# Substitutions in a nanobody against a Thermus thioesterase domain protein

The surface this nanobody covers is built mostly from β-strands, with a short stretch of loop alongside. It belongs to a thioesterase domain-containing protein from Thermus, and it mixes charged arginines and glutamates with leucines, valines and a tryptophan.

Target sequence: MSPFARWFQARVLRKEAGEAELLLEVREEFLQGQGLVHGGILAALLDSALGQAVESLGAKVVTAELSVSYLRPVREGVLLARGWVVHPGRHLLHAAGEALLEGKRVAFAKGVFYRVG

Starting nanobody: EVQLVESGGGVVQPGGSLRLSCAASGSLSSFRSMYWYRQAAGIERELIATISRTGNIYYVDSVKGRFTISRDNSENTMYLQMNSLRAEDTGLYYCAAWGREGGYGIQYWGQGTLVTVSS

Predicted structure:
Amino acid sequence: MSPFARWFQARVLRKEAGEAELLLEVREEFLQGQGLVHGGILAALLDSALGQAVESLGAKVVTAELSVSYLRPVREGVLLARGWVVHPGRHLLHAAGEALLEGKRVAFAKGVFYRVG
Amino acid sequence: EVQLVESGGGVVQPGGSLRLSCAASGSLSSFRSMYWYRQAAGIERELIATISRTGNIYYVDSVKGRFTISRDNSENTMYLQMNSLRAEDTGLYYCAAWGREGGYGIQYWGQGTLVTVSS
């Protein structure tokens, strides 16, 4: 487990067949000055979900691009994040994903992952 | 068409037990993840437990140790065993499932079953 993963504490619920689902309990240290979860935290969660979806196909990758749209503010609760591969290219893999709070989408993402191994 | 139907709700005294069921019209093995949510009057629906197709399970702290989620793919049914019930457990309990259909991810919802914990 990486130092970041140890600190972040997202739980992997699924990772198979080009898909992943992660769970993250909101903690006070994730909050920015207005009491909302920092956009960077949601981005990290989505990067992990999309990246692990890609890794589930056997690829070793690094993120080349991540685009996140934030739809609803998050203050507290349990976040779910899902990632799935859209295009498993030879060198560049494309994935999409979403984050949910209380069954409602709070963010969505598209990512490009570069195969390094 | 996929349908999820909850059952097993009812009135129970504090400290009592109930077992909720969620029957699916399709094969449970086709769902990647299944969930229990609850909604108390006047608040947003909250996730309380999840179980993946491979059996990975999560509970929120308020139910951990008291509730048990399980799924029986041969019966196309997910369960929530609720023990040591408290007044704050009162609410409408929904099952939900997520799967892929025609290349798209789809979240399915049941209609809910009411649990009332009262003395």

Every structure and binding effect described here is a computed estimate that only experiment could confirm. Each mutant is made from, and compared with, the best design so far, called the template. Residues are numbered sequentially along each chain, not by an antibody convention.

## 1. Ser33 and Tyr35

Introduced together into the binder, serine 33 to glutamine and tyrosine 35 to serine give a predicted affinity that is severely compromised. In the template, both CDR1 residues hydrogen-bond to target Glu21. Ser33 also bonds to target Arg14, while Tyr35 bonds to target Arg82 and rests against target Leu80. The mutant cannot be placed reliably on the target, and neither substitution can be blamed individually.

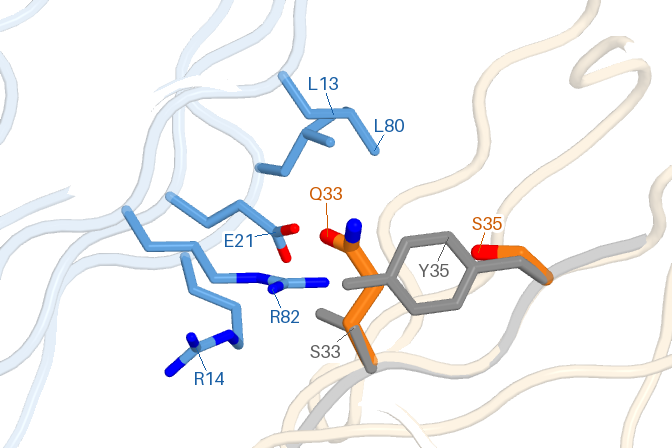
Serine 33 to glutamine and tyrosine 35 to serine, laid onto the template's pose, with old side chains gray, new ones orange, and target Leu13, Arg14, Glu21, Leu80 and Arg82 blue. These views use one predicted model apiece and draw its polar contacts as dashes; some don't hold up in repeat predictions, and the text doesn't count them.

## 2. Ser33

The serine 33 to arginine change is predicted to hurt binding. Arginine might seem a natural partner for target Glu21, but no dependable pose emerges. Serine is already close enough to hydrogen-bond, so a much longer side chain may lack room, and it would bring positive charge toward target Arg14.

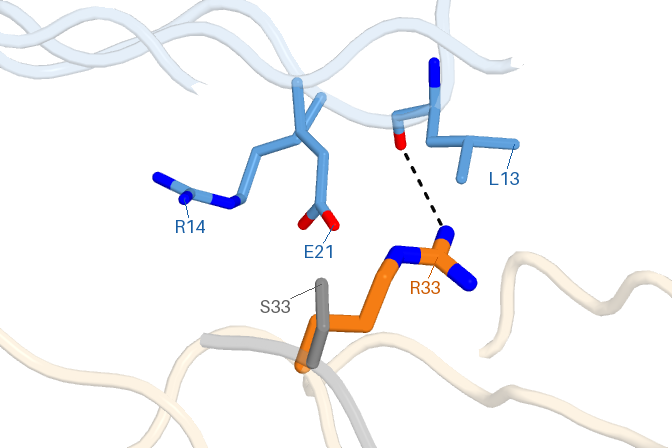
Serine 33 to arginine, with target Leu13, Arg14 and Glu21.

## 3. Tyr35

Modelling tyrosine 35 to phenylalanine suggests far poorer binding to the target. Phenylalanine keeps the ring and lacks only the hydroxyl that bonds to target Glu21 and Arg82. The mutant's placement is uncertain, but so small a chemical difference points to the hydroxyl, which can donate a hydrogen bond to a glutamate while accepting one from an arginine.

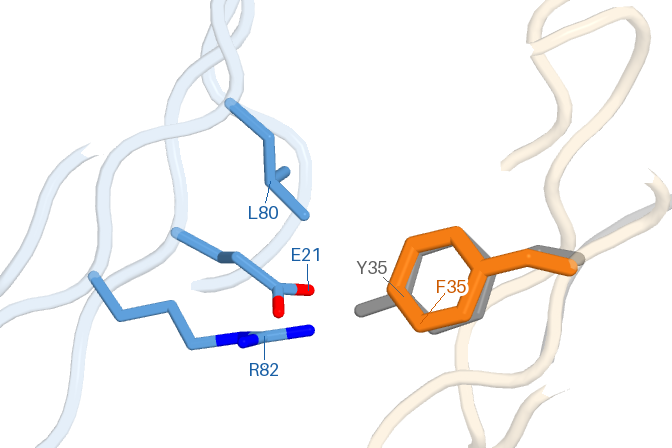
Tyrosine 35 to phenylalanine, with target Glu21, Leu80 and Arg82.

## 4. Trp98

Introduced into CDR3, tryptophan 98 to glutamine gives a much lower computed affinity. The template's indole lies against target Arg82, and the mutant has no convincing bound arrangement. A broad aromatic face suits an arginine's flat, charged end, and glutamine probably cannot replace it.

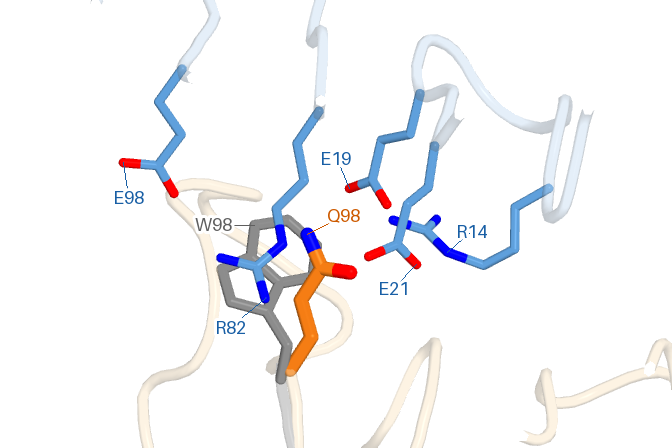
Tryptophan 98 to glutamine, laid onto the template's pose, with target Arg14, Glu19, Glu21, Arg82 and Glu98.

## 5. Arg53 and Gly99

The paired change of arginine 53 to serine and glycine 99 to leucine is predicted to help binding. In CDR2, position 53 gives up a salt bridge with target Glu16 and now only grazes target Arg14, while binder Thr54 settles against that glutamate. Position 99, in CDR3, makes no consistent target contact before or after. Binder Glu44 also loses its salt bridge with target Lys104, so the contacts do not readily explain the gain, and neither substitution can take sole credit. Both are carried into the new template.

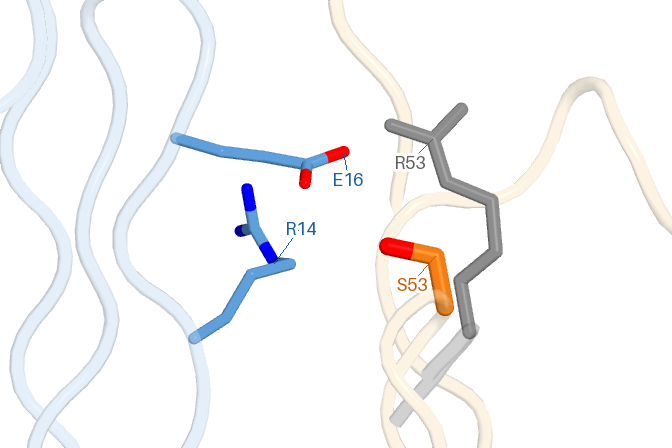
Arginine 53 to serine, with target Arg14 and Glu16.

## 6. Arg32

Modelling arginine 32 to isoleucine suggests poorer binding. This CDR1 arginine lies against target Arg14 and Glu19 and forms a salt bridge with the latter, whereas isoleucine keeps no regular contact. Those interactions apparently outweigh the cost of holding two arginines close together.

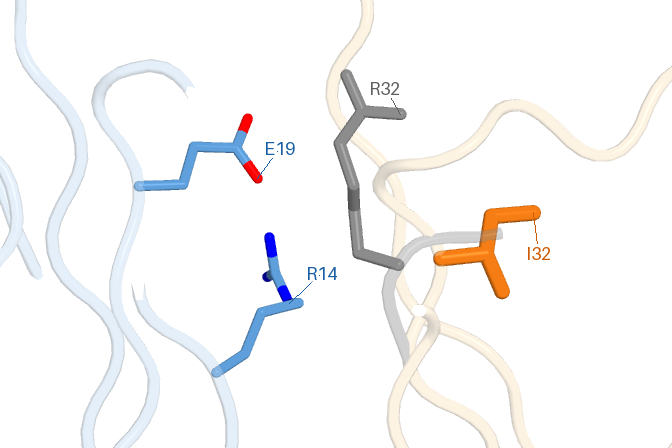
Arginine 32 to isoleucine, with target Arg14 and Glu19.

## 7. Tyr35

Introduced into the current template, tyrosine 35 to phenylalanine gives a sharply reduced predicted affinity. The ring still meets target Leu80, but the hydrogen bonds to target Glu21 and Arg82 are gone. The losses extend to CDR3: binder Trp98 and Arg100 leave target Trp84, and binder Gln107 loses its bond to target Arg82. The hydroxyl may therefore help to organize the surrounding interface.

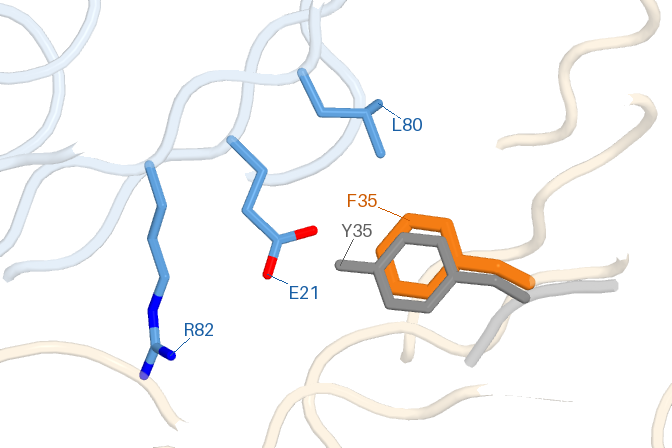
Tyrosine 35 to phenylalanine, beside target Glu21, Leu80 and Arg82.

## 8. Ser33

The serine 33 to tyrosine change is expected to hurt binding badly. Serine's bond to target Glu21 disappears as the nanobody shifts, and the tyrosine instead touches target Glu25 and bonds to the backbone of target Val26 and Gly77. Binder Arg32 no longer lies against target Arg14 and Glu19, and binder Tyr35 loses its bond to target Arg82. The new contacts seem a poor trade for those displaced.

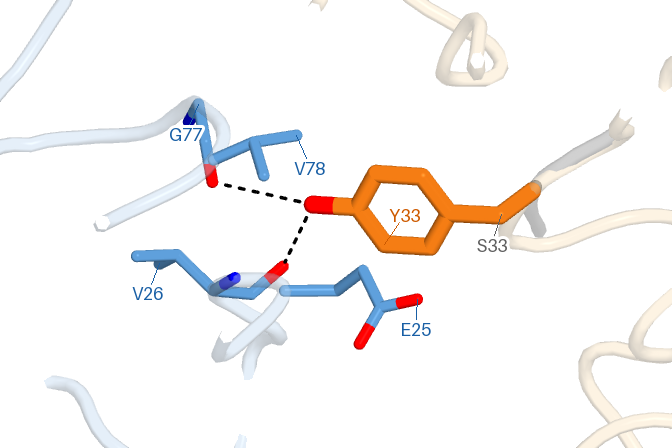
Serine 33 to tyrosine, with the old binder laid onto the new pose near target Glu25, Val26, Gly77 and Val78.

## 9. Ser53

Modelling serine 53 to tyrosine suggests weaker binding. A glancing contact with target Arg14 gives way to equally faint ones with target Glu16 and Ala17, and binder Asn56 loses its packing against target Leu13. The ring appears to disturb CDR2 without finding a surface of its own.

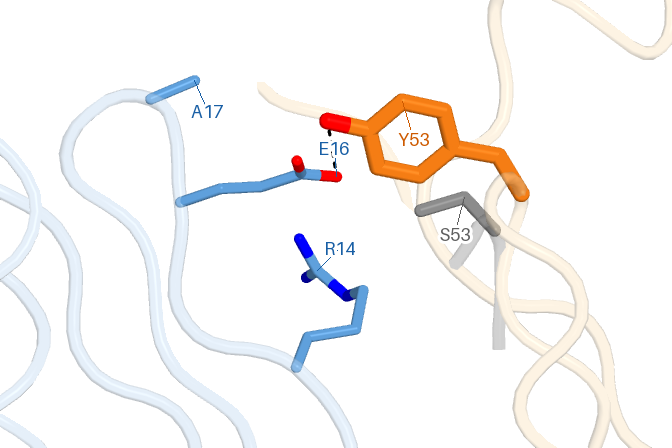
Serine 53 to tyrosine, with target Arg14, Glu16 and Ala17.

## 10. Asn56

Introduced into CDR2, asparagine 56 to tryptophan gives a computed affinity that is greatly compromised. Asparagine both touches target Leu13 and hydrogen-bonds to its backbone. A compact amide suits exposed strand backbone, and an indole may be too bulky here, although there is no trustworthy mutant pose to check.

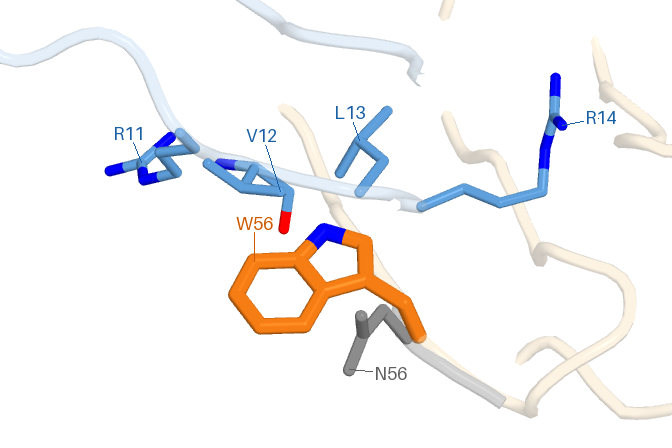
Asparagine 56 to tryptophan, laid onto the template's pose, with target Arg11, Val12, Leu13 and Arg14.

## 11. Tyr35 and Thr54

Changing tyrosine 35 to lysine and threonine 54 to valine is predicted to hurt binding severely. Lysine removes the ring and hydroxyl that engage target Leu80, Glu21 and Arg82. Valine resembles threonine in shape, but its side chain cannot hydrogen-bond to the backbone of target Leu13. No reliable complex emerges. Losing Tyr35 could be explanation enough, but this mutant does not separate the two effects.

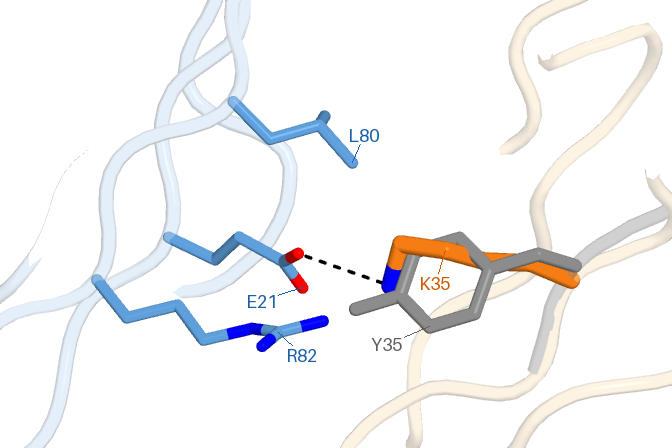
Tyrosine 35 to lysine, with target Glu21, Leu80 and Arg82.

## 12. Tyr35

Modelling tyrosine 35 to arginine suggests much poorer binding. The mutant's position on the target is unresolved. Arginine could in principle pair with target Glu21, but it would also face target Arg82. A neutral hydroxyl able to serve both charges seems a better match than a cation.

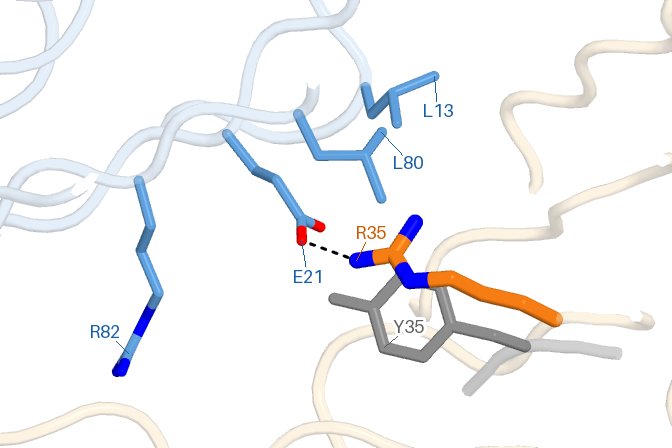
Tyrosine 35 to arginine, with target Leu13, Glu21, Leu80 and Arg82.

## 13. Gln107

Introduced into CDR3, glutamine 107 to aspartate gives an improved predicted affinity. A hydrogen bond to target Arg82 becomes a salt bridge. The new carboxylate also sits near target Glu98, but the attraction apparently exceeds that repulsion. Asp107 joins Ser53 and Leu99 in the template.

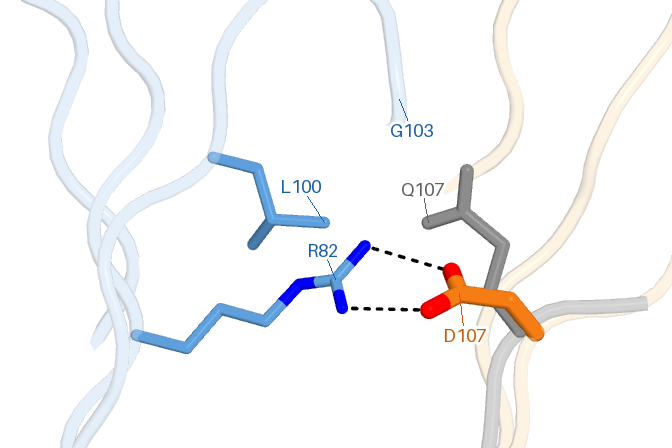
Glutamine 107 to aspartate, with target Arg82, Leu100 and Gly103.

## 14. Trp98

The tryptophan 98 to methionine change is expected to hurt binding greatly. In this template the indole rests against target Arg82 and Trp84, while the mutant yields no credible pose. Since polar glutamine and nonpolar methionine both fare badly, the position probably depends on the size and flatness of the ring.

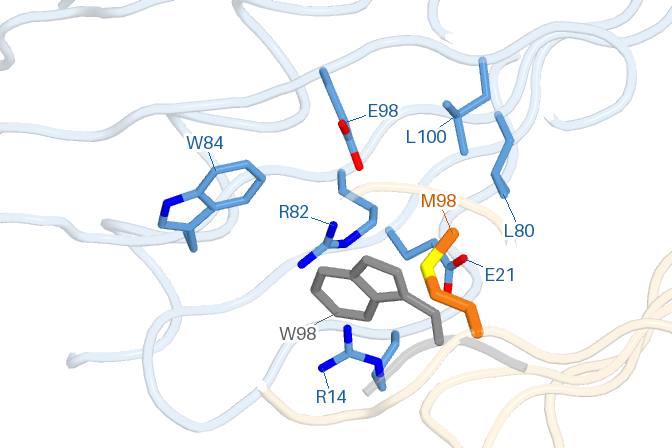
Tryptophan 98 to methionine, with target residues including Glu21, Arg82 and Trp84.

## 15. Arg32

Modelling arginine 32 to glutamate suggests far weaker binding. Glutamate might have paired with target Arg14, yet it holds no lasting contact. Gone are the salt bridge with target Glu19, the packing against both residues and the bond from this position's backbone to target Arg14. Binder Thr54 also loses its hold on target Leu13 and Glu16. Repulsion from target Glu19 plausibly adds to the loss seen with isoleucine.

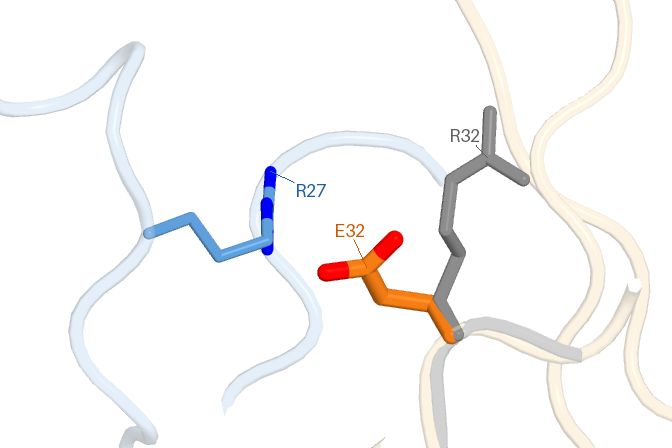
Arginine 32 to glutamate, with the old binder laid onto the new pose and target Arg27 drawn.

## 16. Gly105

Introduced into CDR3, glycine 105 to serine gives a higher computed affinity. Glycine has no regular partner on the target, whereas serine hydrogen-bonds to target Glu98, a likely source of the gain. Elsewhere, binder Ser53 gains a bond to target Arg14 and binder Trp98 meets target Glu21, while target Arg14 loses its bond from the binder's Arg32 backbone and its packing with binder Ser52. Ser105 is kept in the template.

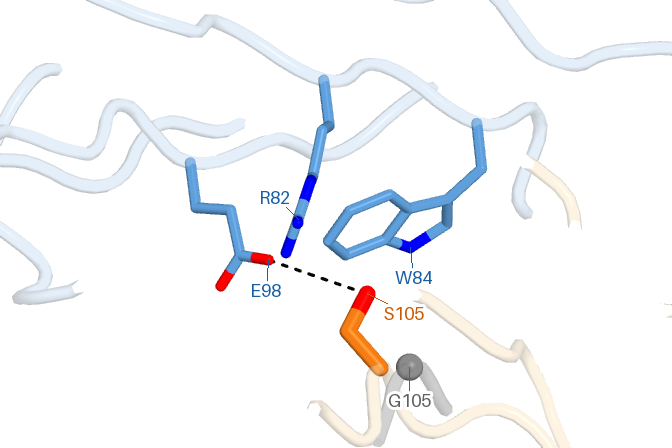
Glycine 105 to serine, with target Arg82, Trp84 and Glu98.

## 17. Thr54

The threonine 54 to serine change is predicted to be roughly neutral for binding. Threonine bonds to the backbone of target Leu13 and lies against target Glu16, while serine only brushes these residues and target Arg14. Framework Leu47 also loses contact with target Leu80. The contacts do not explain why this costs so little, and the template retains threonine.

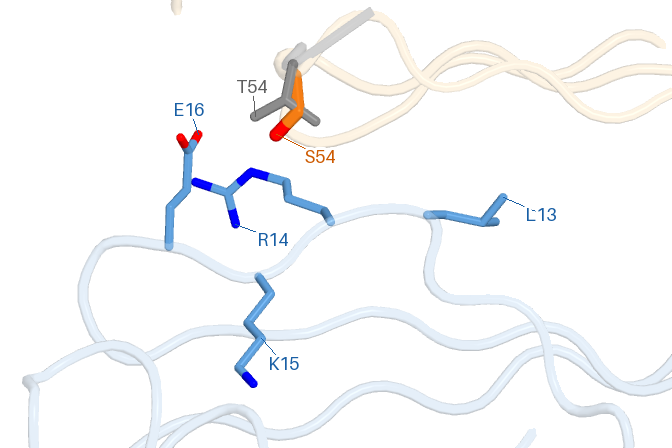
Threonine 54 to serine, with target Leu13, Arg14, Lys15 and Glu16.

## 18. Ser33

Modelling serine 33 to tyrosine in the current template suggests far poorer binding. Tyrosine lies against target Arg14 and Glu21 and bonds to the arginine, but serine's bond to the glutamate is lost. Although binder Glu44 regains its salt bridge with target Lys104, binder Leu47, Thr54 and Trp98 lose contacts with target Val78, Leu13 and Glu21, respectively. As with the other large replacements here, crowding is a reasonable inference.

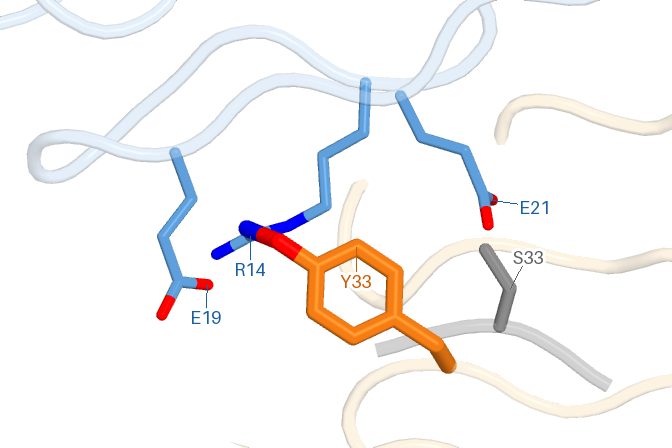
Serine 33 to tyrosine, with target Arg14, Glu19 and Glu21.

## The best design and what this target wants

Mutant 16 is the best design overall and is predicted to bind far better than the start, with a confidently modelled interface. It carries arginine 53 to serine, glycine 99 to leucine, glycine 105 to serine and glutamine 107 to aspartate.

Final nanobody: EVQLVESGGGVVQPGGSLRLSCAASGSLSSFRSMYWYRQAAGIERELIATISSTGNIYYVDSVKGRFTISRDNSENTMYLQMNSLRAEDTGLYYCAAWLREGGYSIDYWGQGTLVTVSS

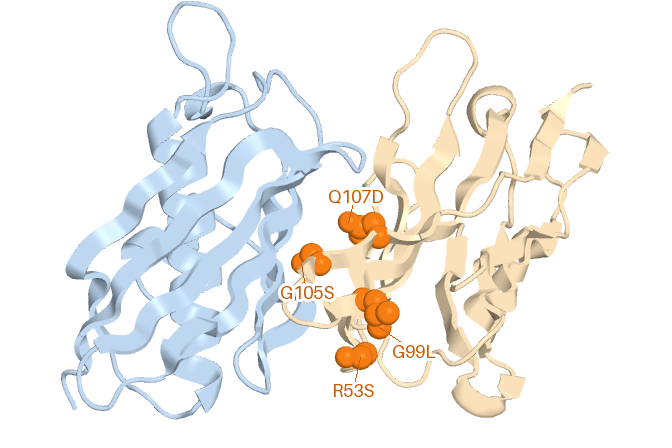
The whole final complex, with the target pale blue, the binder pale orange and the side chains that differ from the start as orange spheres.

The predictions favor an interface centered on target Glu21 and Arg82. The binder meets them with a small serine at 33, a tyrosine at 35 whose hydroxyl bonds to both, and a broad tryptophan at 98. Around this core, the models prefer complementary partners: binder Arg32 for target Glu19, binder Asp107 for target Arg82, and binder Ser105 for target Glu98.

Along the target from Leu13 to Glu16, compact polar CDR2 residues are favored: asparagine at 56, threonine or serine at 54, and serine at 53, although its advantage over arginine is seen only together with Leu99. Binder Tyr58 and Arg100 also make contacts, but no mutant tests them.

The predictions argue against bulky side chains at binder positions 33, 53 and 56, against removing or reversing the charge at 32, and against giving up the hydroxyl-bearing ring at 35 or the indole at 98. Because opposite charges sit side by side on this surface, any added charge should be weighed against all its neighbors and the room available.